The target, a bacterial killer suppression protein: MKVTFKNVKLRKFCESKSSSKKLRARLADLIAAEFVQDLVYGKPHPLKGDRLGQFAVSLEGAERLVFEPSNAQIPYKEDGGIDWAKVTEVCIVFIGDYHD

The starting binder, a nanobody of 123 residues: EVQVVESGGGLVQPGGSLRLSCAASGFTVSAENRPMAWYRQAPGNQHERVAIIWSEGGTIYPDSVKGRFTISRDNAKNTGYLQMNSLKSEDTAVYYCARIKVNVALFTSYLYWGQGTQVTVSS

Structure prediction before any mutation:
């Protein structure tokens, strides 16, 4: 998929050679996948509540890689939810741990 | 250079089976996740992906082939396979093996595929 970043800080964090092995593996998965629904590793799932419209994969421990669709026209299902099977472009919006 | 060669296609009766092979060479670059996929194209149609397998073994199939097709890989031989069972006339297509090279530092990918192998399902 096409992978972009919400800000330069996130991009530089992902480019760092000190980035975790798991982060690099999940980034490789994002880059290699054709669709978000192709993802199998890191318990890939859509988010709810304050992050509705975003998607997560697990990193080390409680750390998550969070992204959203960045297609010029975001694909929606008939029920109004995002059709993740048709999302081909993503923007990384958060990398972090909920419990440190 | 990366080279991909598909083989194992042919003419088969409905309900029959075929096993496609995908040999690749030149994959000496350290790519952490090198998924492999099979695509097919029938005349007048767009390419349809019929299977993907991740380097760690995770697989995905569209409903059109789920339960009939099985993708596998032998990483030691740098070879992939597509087992096709219960073949139907609508499975008639040219089948392509796709190998995906990832550059995590540049956030880019490149797709490698061969000339394809013809599968024809006809009575």
């Amino acid at each position: 998929m096409k992978v972009t970043f919400k800000n330069v800080k996130l991009r530089k964090f992902c480019e760092s050679k000190s980035s975790s092995k798991k982060l690099r593996a999940r980034l490789a998965d994002l880059i290699a996948a054709e669709f978000v629904q192709d993802l199998v590793y890191g318990k890939p799932h859509p988010l709810k509540g304050d992050r509705l419209g975003q998607f997560a994969v697990s990193l080390e421990g409680a750390e998550r890689l969070v992204f959203e669709p960045s297609n010029a026209q975001i694909p929606y299902k008939e029920d109004g939810g995002i059709d993740w099977a048709k999302v081909t472009e993503v923007c990384i919006v958060f990398i972090g741990d909920y419990h440190d | 250079e990366v080279q991909v060669v598909e083989s194992g296609g042919g003419l088969v009766q409905p309900g029959g089976s075929l096993r496609l092979s995908c040999a690749a060479s030149g994959f000496t670059v350290s790519a952490e996740n090198r998924p492999m996929a099979w695509y097919r194209q029938a005349p007048g149609n767009q390419h349809e992906r019929v299977a993907i397998i991740w380097s760690e073994g995770g697989t995905i199939y569209p409903d059109s082939v789920k339960g009939r097709f099985t993708i596998s890989r032998d990483n030691a031989k740098n070879t992939g396979y597509l087992q096709m069972n219960s073949l139907k006339s609508e499975d008639t297509a040219v089948y392509y093996c796709a190998r995906i090279k990832v550059n995590v530092a540049l956030f880019t990918s490149y797709l490698y595929w061969g000339q394809g192998t013809q599968v024809t399902v006809s009575s």

Residues are numbered sequentially along each chain, not by an antibody scheme. The site centred on a target helix whose L27, A28, I31 and A32 formed a low, nonpolar surface. On one side lay F5, R11, C14 and E15, and on the other the acidic E34 and D38, followed by V40 and Y41.

The binder's CDR3 covered the helix with I100, V102 and V104, while its F107 reached toward target F5 and C14. CDR2 met the other side, chiefly through W54, and framework residues Y39 and R49 engaged the target's acids. All structures and binding effects described here were computed, and would need to be confirmed by experiment.

## Mutant 1: N33D

The change N33D put an acid at a CDR1 position that had no stable contact with the target. Next to the starting design, the mutant was predicted to bind equally well. The aspartate found no partner either, so its charge probably lay too far away to matter.

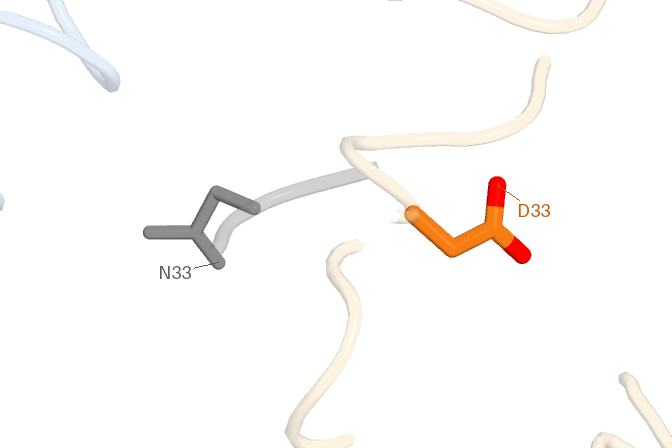
N33D, with the old binder laid onto the new pose, the old side chain gray and the new one orange; target residues, blue in close-ups, are too distant to appear here. Throughout, dashed lines are the polar contacts of just the one model drawn; the text goes by what most predictions agree on, which may be fewer bonds.

## Mutant 2: N103F

In CDR3, N103F replaced an asparagine that only grazed target I31. Against the starting design, it likely tied on predicted binding. The ring came into no fuller contact with I31, suggesting that the added nonpolar surface went unused.

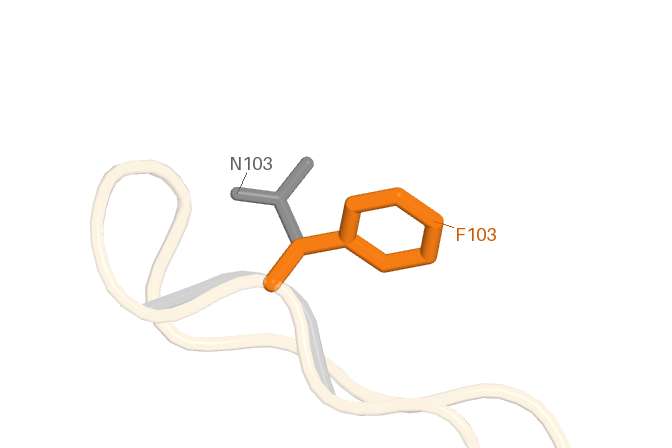
N103F, with no target residue near enough to draw.

## Mutant 3: I60Y

I60Y enlarged a CDR2 residue that rested against target D38. It yielded a binder modelled to grip just as firmly as the starting design, which remained the current lead. The tyrosine reached target Q37 as well as D38, but binder P35 lost contact with target A32, perhaps offsetting the gain.

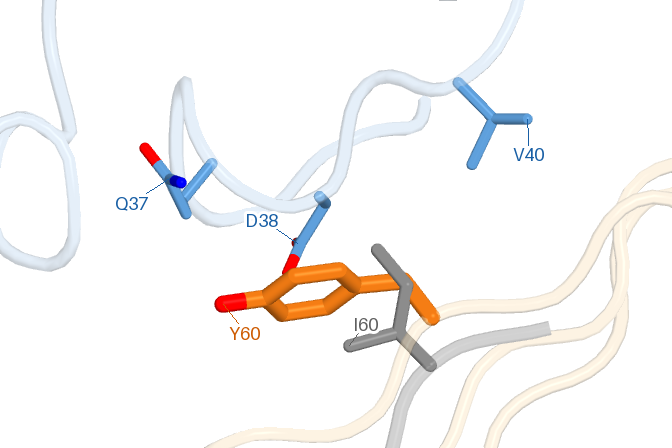
I60Y beside target Q37, D38 and V40.

## Mutant 4: S109K

S109K lengthened a CDR3 serine that only brushed target I31. The change was expected to raise affinity, and this mutant became the current lead.

The lysine lay against target I31 and A32 and hydrogen-bonded to the backbone of A32 and A33. Its methylene groups probably covered nonpolar surface that serine could not reach. Carbonyls near a helix end also suit an ammonium group, although those bonds need not have caused the gain.

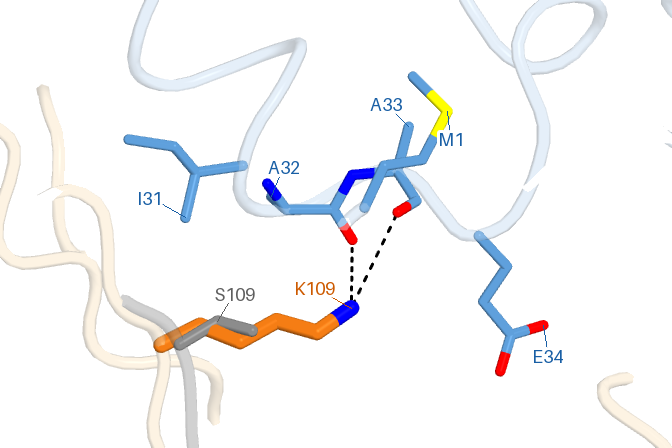
S109K with target M1, I31, A32, A33 and E34.

## Mutant 5: I60T

I60T put a smaller, polar residue where isoleucine touched target D38 and V40 in the current lead. Under this change, predicted binding was better, and T60 was carried forward with K109.

The threonine stayed against D38 and hydrogen-bonded to its backbone, while binder W54 lost its own bond there. Among other shifts, binder V104 reached target R24, and binder R49 lost its salt bridge to target E34. Removing hydrophobic bulk beside an acid may have mattered more than the new bond.

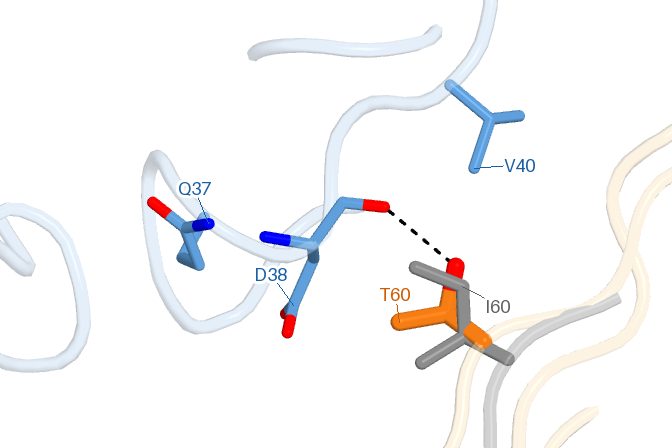
I60T beside target Q37, D38 and V40.

## Mutant 6: G58W

G58W added a large ring to a CDR2 glycine whose backbone hydrogen-bonded to target Y41. Next to the current lead, the mutant was predicted to bind worse. The tryptophan leaned on target V40 and Y41, but the backbone bond disappeared. Glycine probably allowed a loop shape or close approach that extra packing could not replace.

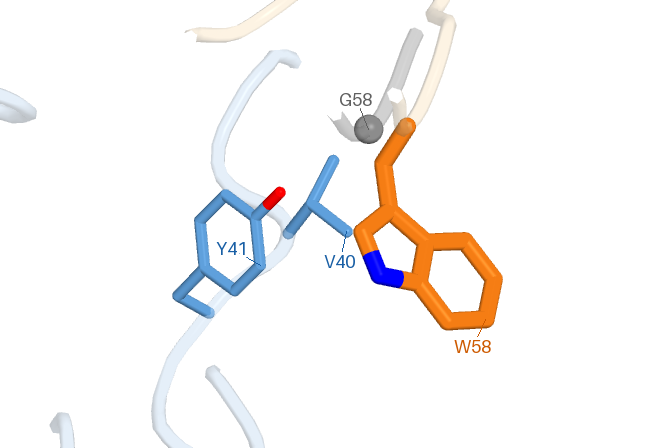
G58W with target V40 and Y41.

## Mutant 7: K109P

K109P replaced the lysine that lay against target I31 and bonded to the backbone of I31 and A32. Against the current lead, it likely tied on computed binding, and lysine was retained.

Proline kept the I31 contact without the hydrogen bonds. In the framework, Y39 released target E34, and R49 exchanged its salt bridge to target D38 for a bond to the A32 backbone. The tie suggested that covering I31 was the useful feature shared by lysine and proline.

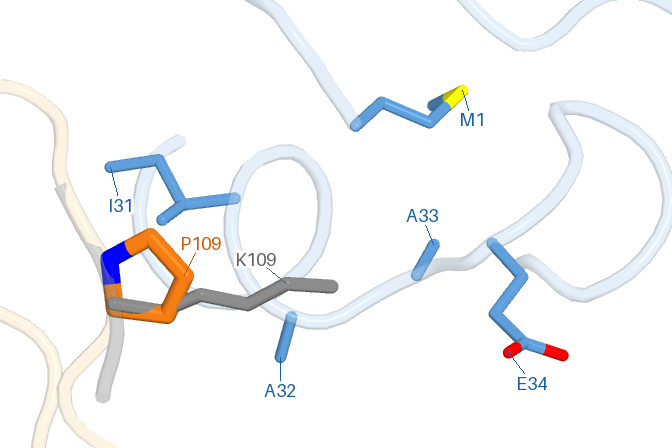
K109P with target M1, I31, A32, A33 and E34.

## Mutant 8: T60N

T60N exchanged the threonine that touched target D38 and bonded to its backbone for an amide. The resulting binder was modelled to grip as firmly as the current lead. Asparagine also touched and hydrogen-bonded to D38, and binder W54 regained its bond to that residue's backbone, while binder E56 lost a salt bridge to target R26. Another compact side chain apparently served equally well.

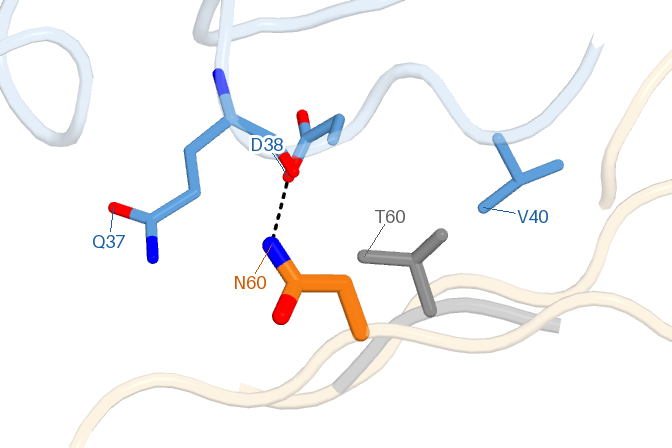
T60N beside target Q37, D38 and V40.

## Mutant 9: L106M

L106M altered a CDR3 leucine that skimmed target R11. It was expected to leave the current lead's affinity intact. Methionine made no lasting contact, so the leucine had probably contributed little.

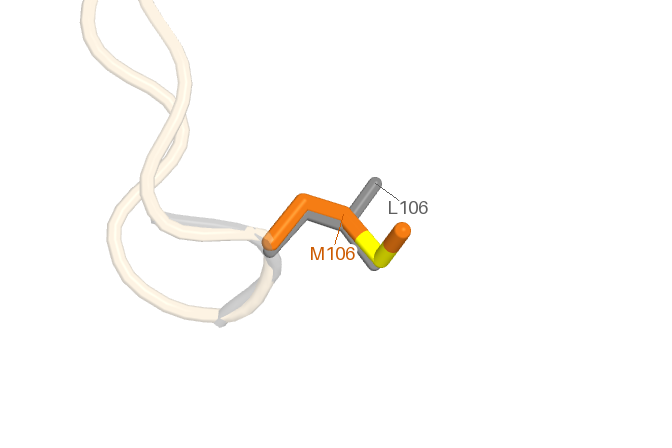
L106M, with no target residue close enough to show.

## Mutant 10: V104F

V104F enlarged the valine lying on target R24, L27 and A28. Under this change, predicted binding was unaffected. The ring touched R24 and A28 but not L27. The backbone of binder A105 gained a bond to target R11, while binder V102 left target A32, so the loop seemed to accommodate the bulk by trading contacts.

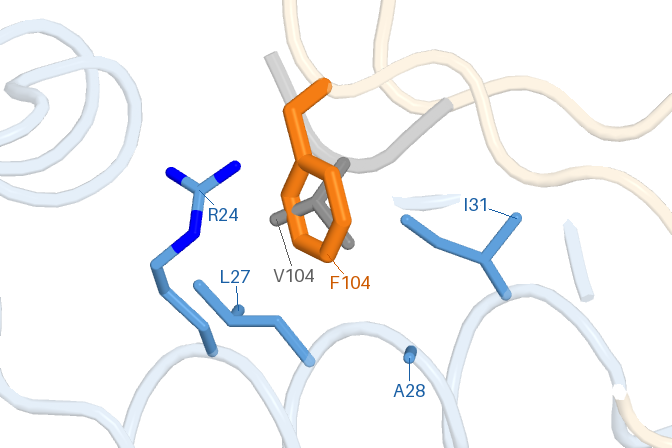
V104F against target R24, L27, A28 and I31.

## Mutant 11: V104E

V104E placed an acid where the same valine met target R24, L27 and A28. Next to the current lead, the mutant was predicted to bind equally well. Glutamate only grazed R24 and formed no salt bridge with it. That the valine's packing could be lost without penalty suggested it carried little weight.

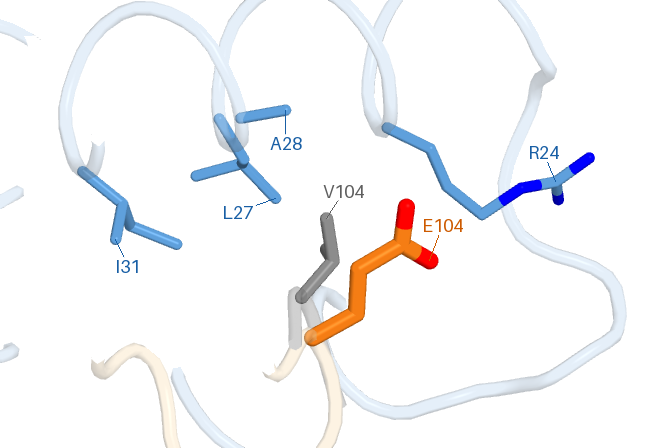
V104E near target R24, L27, A28 and I31.

## Mutant 12: F107V

F107V removed a ring nestled among target F5, R11, C14, E15 and I31. Against the current lead, it likely tied on modelled binding. Valine kept F5 and I31 and picked up target V3, giving up the rest. A smaller hydrophobic group was apparently enough for this nonpolar patch.

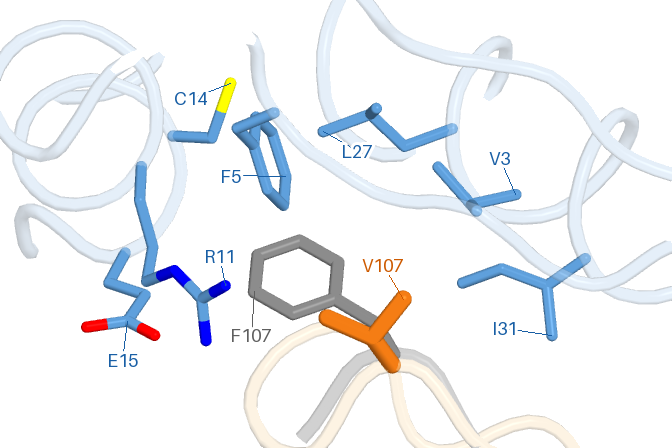
F107V among target V3, F5, R11, C14, E15, L27 and I31.

## Mutant 13: T59I

In CDR2, T59I replaced a threonine in marginal contact with target V40. It yielded a binder predicted to hold the target as firmly as the current lead. Isoleucine still only brushed V40, so its greater hydrophobicity probably had little to act on.

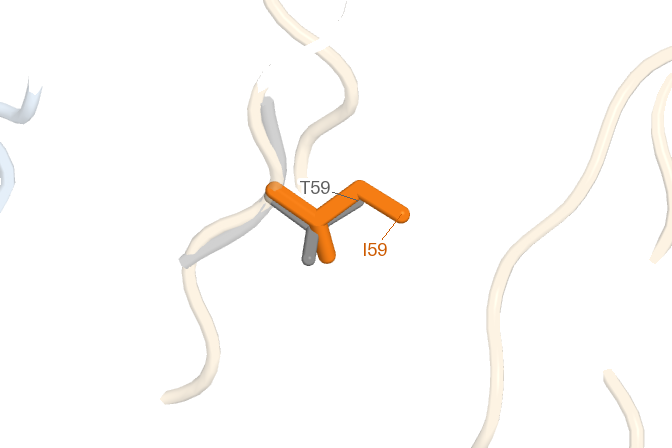
T59I, with no target residue within drawing distance.

## Mutant 14: L106Y

L106Y introduced an aromatic ring where leucine lightly touched target R11. Affinity was expected to stay at the level of the current lead. Like methionine, tyrosine found no stable partner, consistent with a position at the edge of the interface.

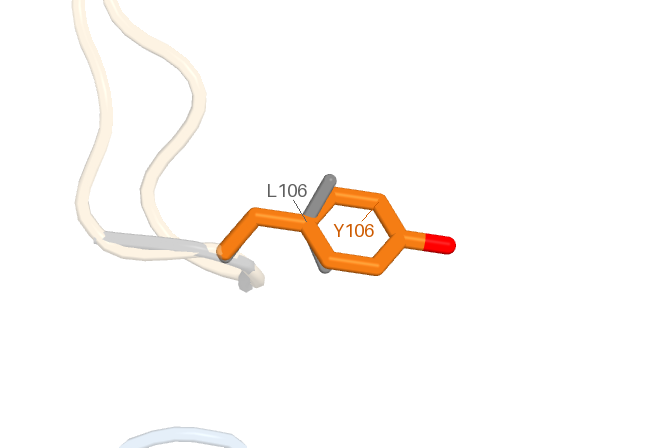
L106Y, with no target residue near enough to appear.

## Mutant 15: T60A

T60A trimmed the threonine that rested on target D38 and bonded to its backbone. Under this change, computed binding was unaffected. Alanine still touched D38, and binder W54 again took up a bond to that backbone. With threonine, asparagine and alanine level, modest size looked more important here than a hydroxyl.

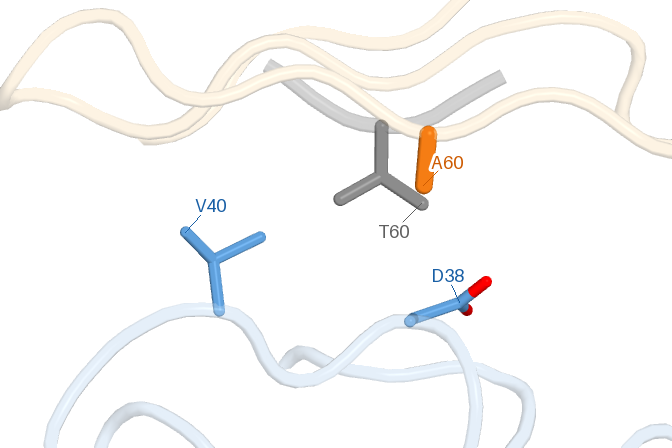
T60A beside target D38 and V40.

## Mutant 16: V104K

V104K brought a positive charge to the position that covered target R24, L27 and A28. Next to the current lead, the mutant was predicted to bind just as well. Lysine made only glancing contact with R24 and A28. Tolerance of a ring and of either charge suggested that side chains here could turn toward solvent.

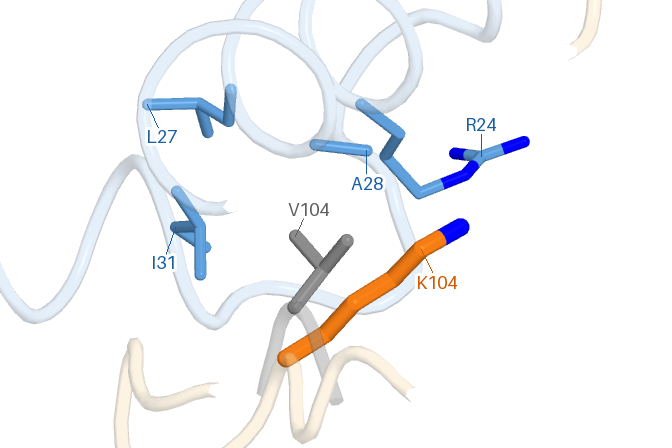
V104K near target R24, L27, A28 and I31.

## Mutant 17: I100T

I100T put a smaller, polar residue in place of a CDR3 isoleucine that by now only grazed target A32. Against the current lead, it likely lost on predicted binding.

Threonine actually made fuller contact with A32. Binder Y39 stopped packing against target E34 and binder E56 lost its salt bridge to target R26, but T60N had shed the same contacts without penalty. The contacts therefore did not explain the result; isoleucine may have supported the shape of CDR3 itself.

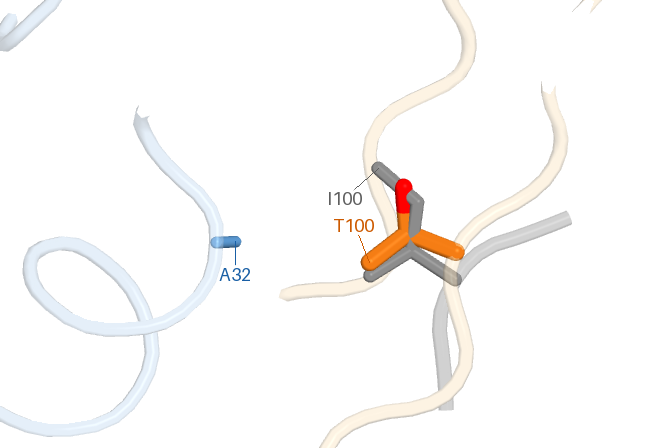
I100T with target A32.

## Mutant 18: W54F

W54F reduced the CDR2 ring that spanned target D29, A32, A33, D38, V40 and Y41. It yielded a binder modelled to grip more firmly, which became the current lead.

Phenylalanine kept all those neighbours except Y41, and no new contact accounted for the gain. The smaller ring may have fitted more easily. It also dispensed with the indole NH, a polar group that apparently had no partner on the target in the preceding lead.

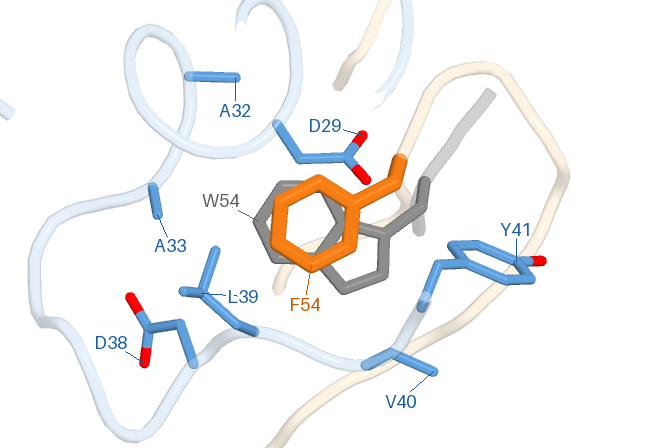
W54F among target D29, A32, A33, D38, L39, V40 and Y41.

## Mutant 19: T108S

T108S removed a methyl group from a CDR3 residue that scarcely met target I31. It was expected to leave affinity intact, and the current lead was kept. Serine remained marginal, and binder F107 lost its I31 contact, which appeared dispensable in this setting.

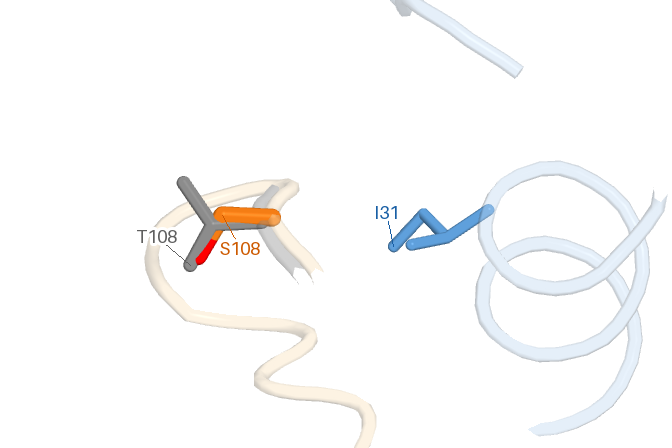
T108S beside target I31.

## What the target favored

The best design combined W54F/I60T/K109 contacts through the changes W54F/I60T/S109K, and was predicted to bind far better than the start, with a confidently modelled interface.

Its sequence: EVQVVESGGGLVQPGGSLRLSCAASGFTVSAENRPMAWYRQAPGNQHERVAIIFSEGGTTYPDSVKGRFTISRDNAKNTGYLQMNSLKSEDTAVYYCARIKVNVALFTKYLYWGQGTQVTVSS

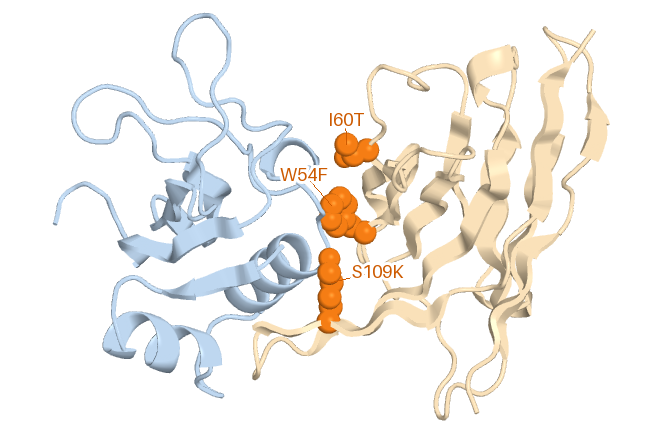
The final complex, with the target pale blue, the binder pale orange and the side chains that differ from the start as orange spheres.

The predictions favored close coverage of the target's nonpolar helix. Binder position 109 did best with a side chain that reached target I31, whether lysine or proline. Toward target D38 and V40, they favored restraint in size: phenylalanine over tryptophan at 54, and a compact threonine, asparagine or alanine at 60.

Binder V102 and a hydrophobic residue at 107, either phenylalanine or valine, extended the nonpolar contact. Salt bridges from binder R49 to target D38 and from binder E56 to target R26 flanked it, although positions 49, 56 and 102 were never varied. Binder positions 33, 59, 103, 104, 106 and 108 accepted the changes tried without predicted benefit.

The predictions argued against bulk at binder position 58, where the glycine backbone bonded to target Y41, and against exchanging the nonpolar isoleucine at 100 for threonine.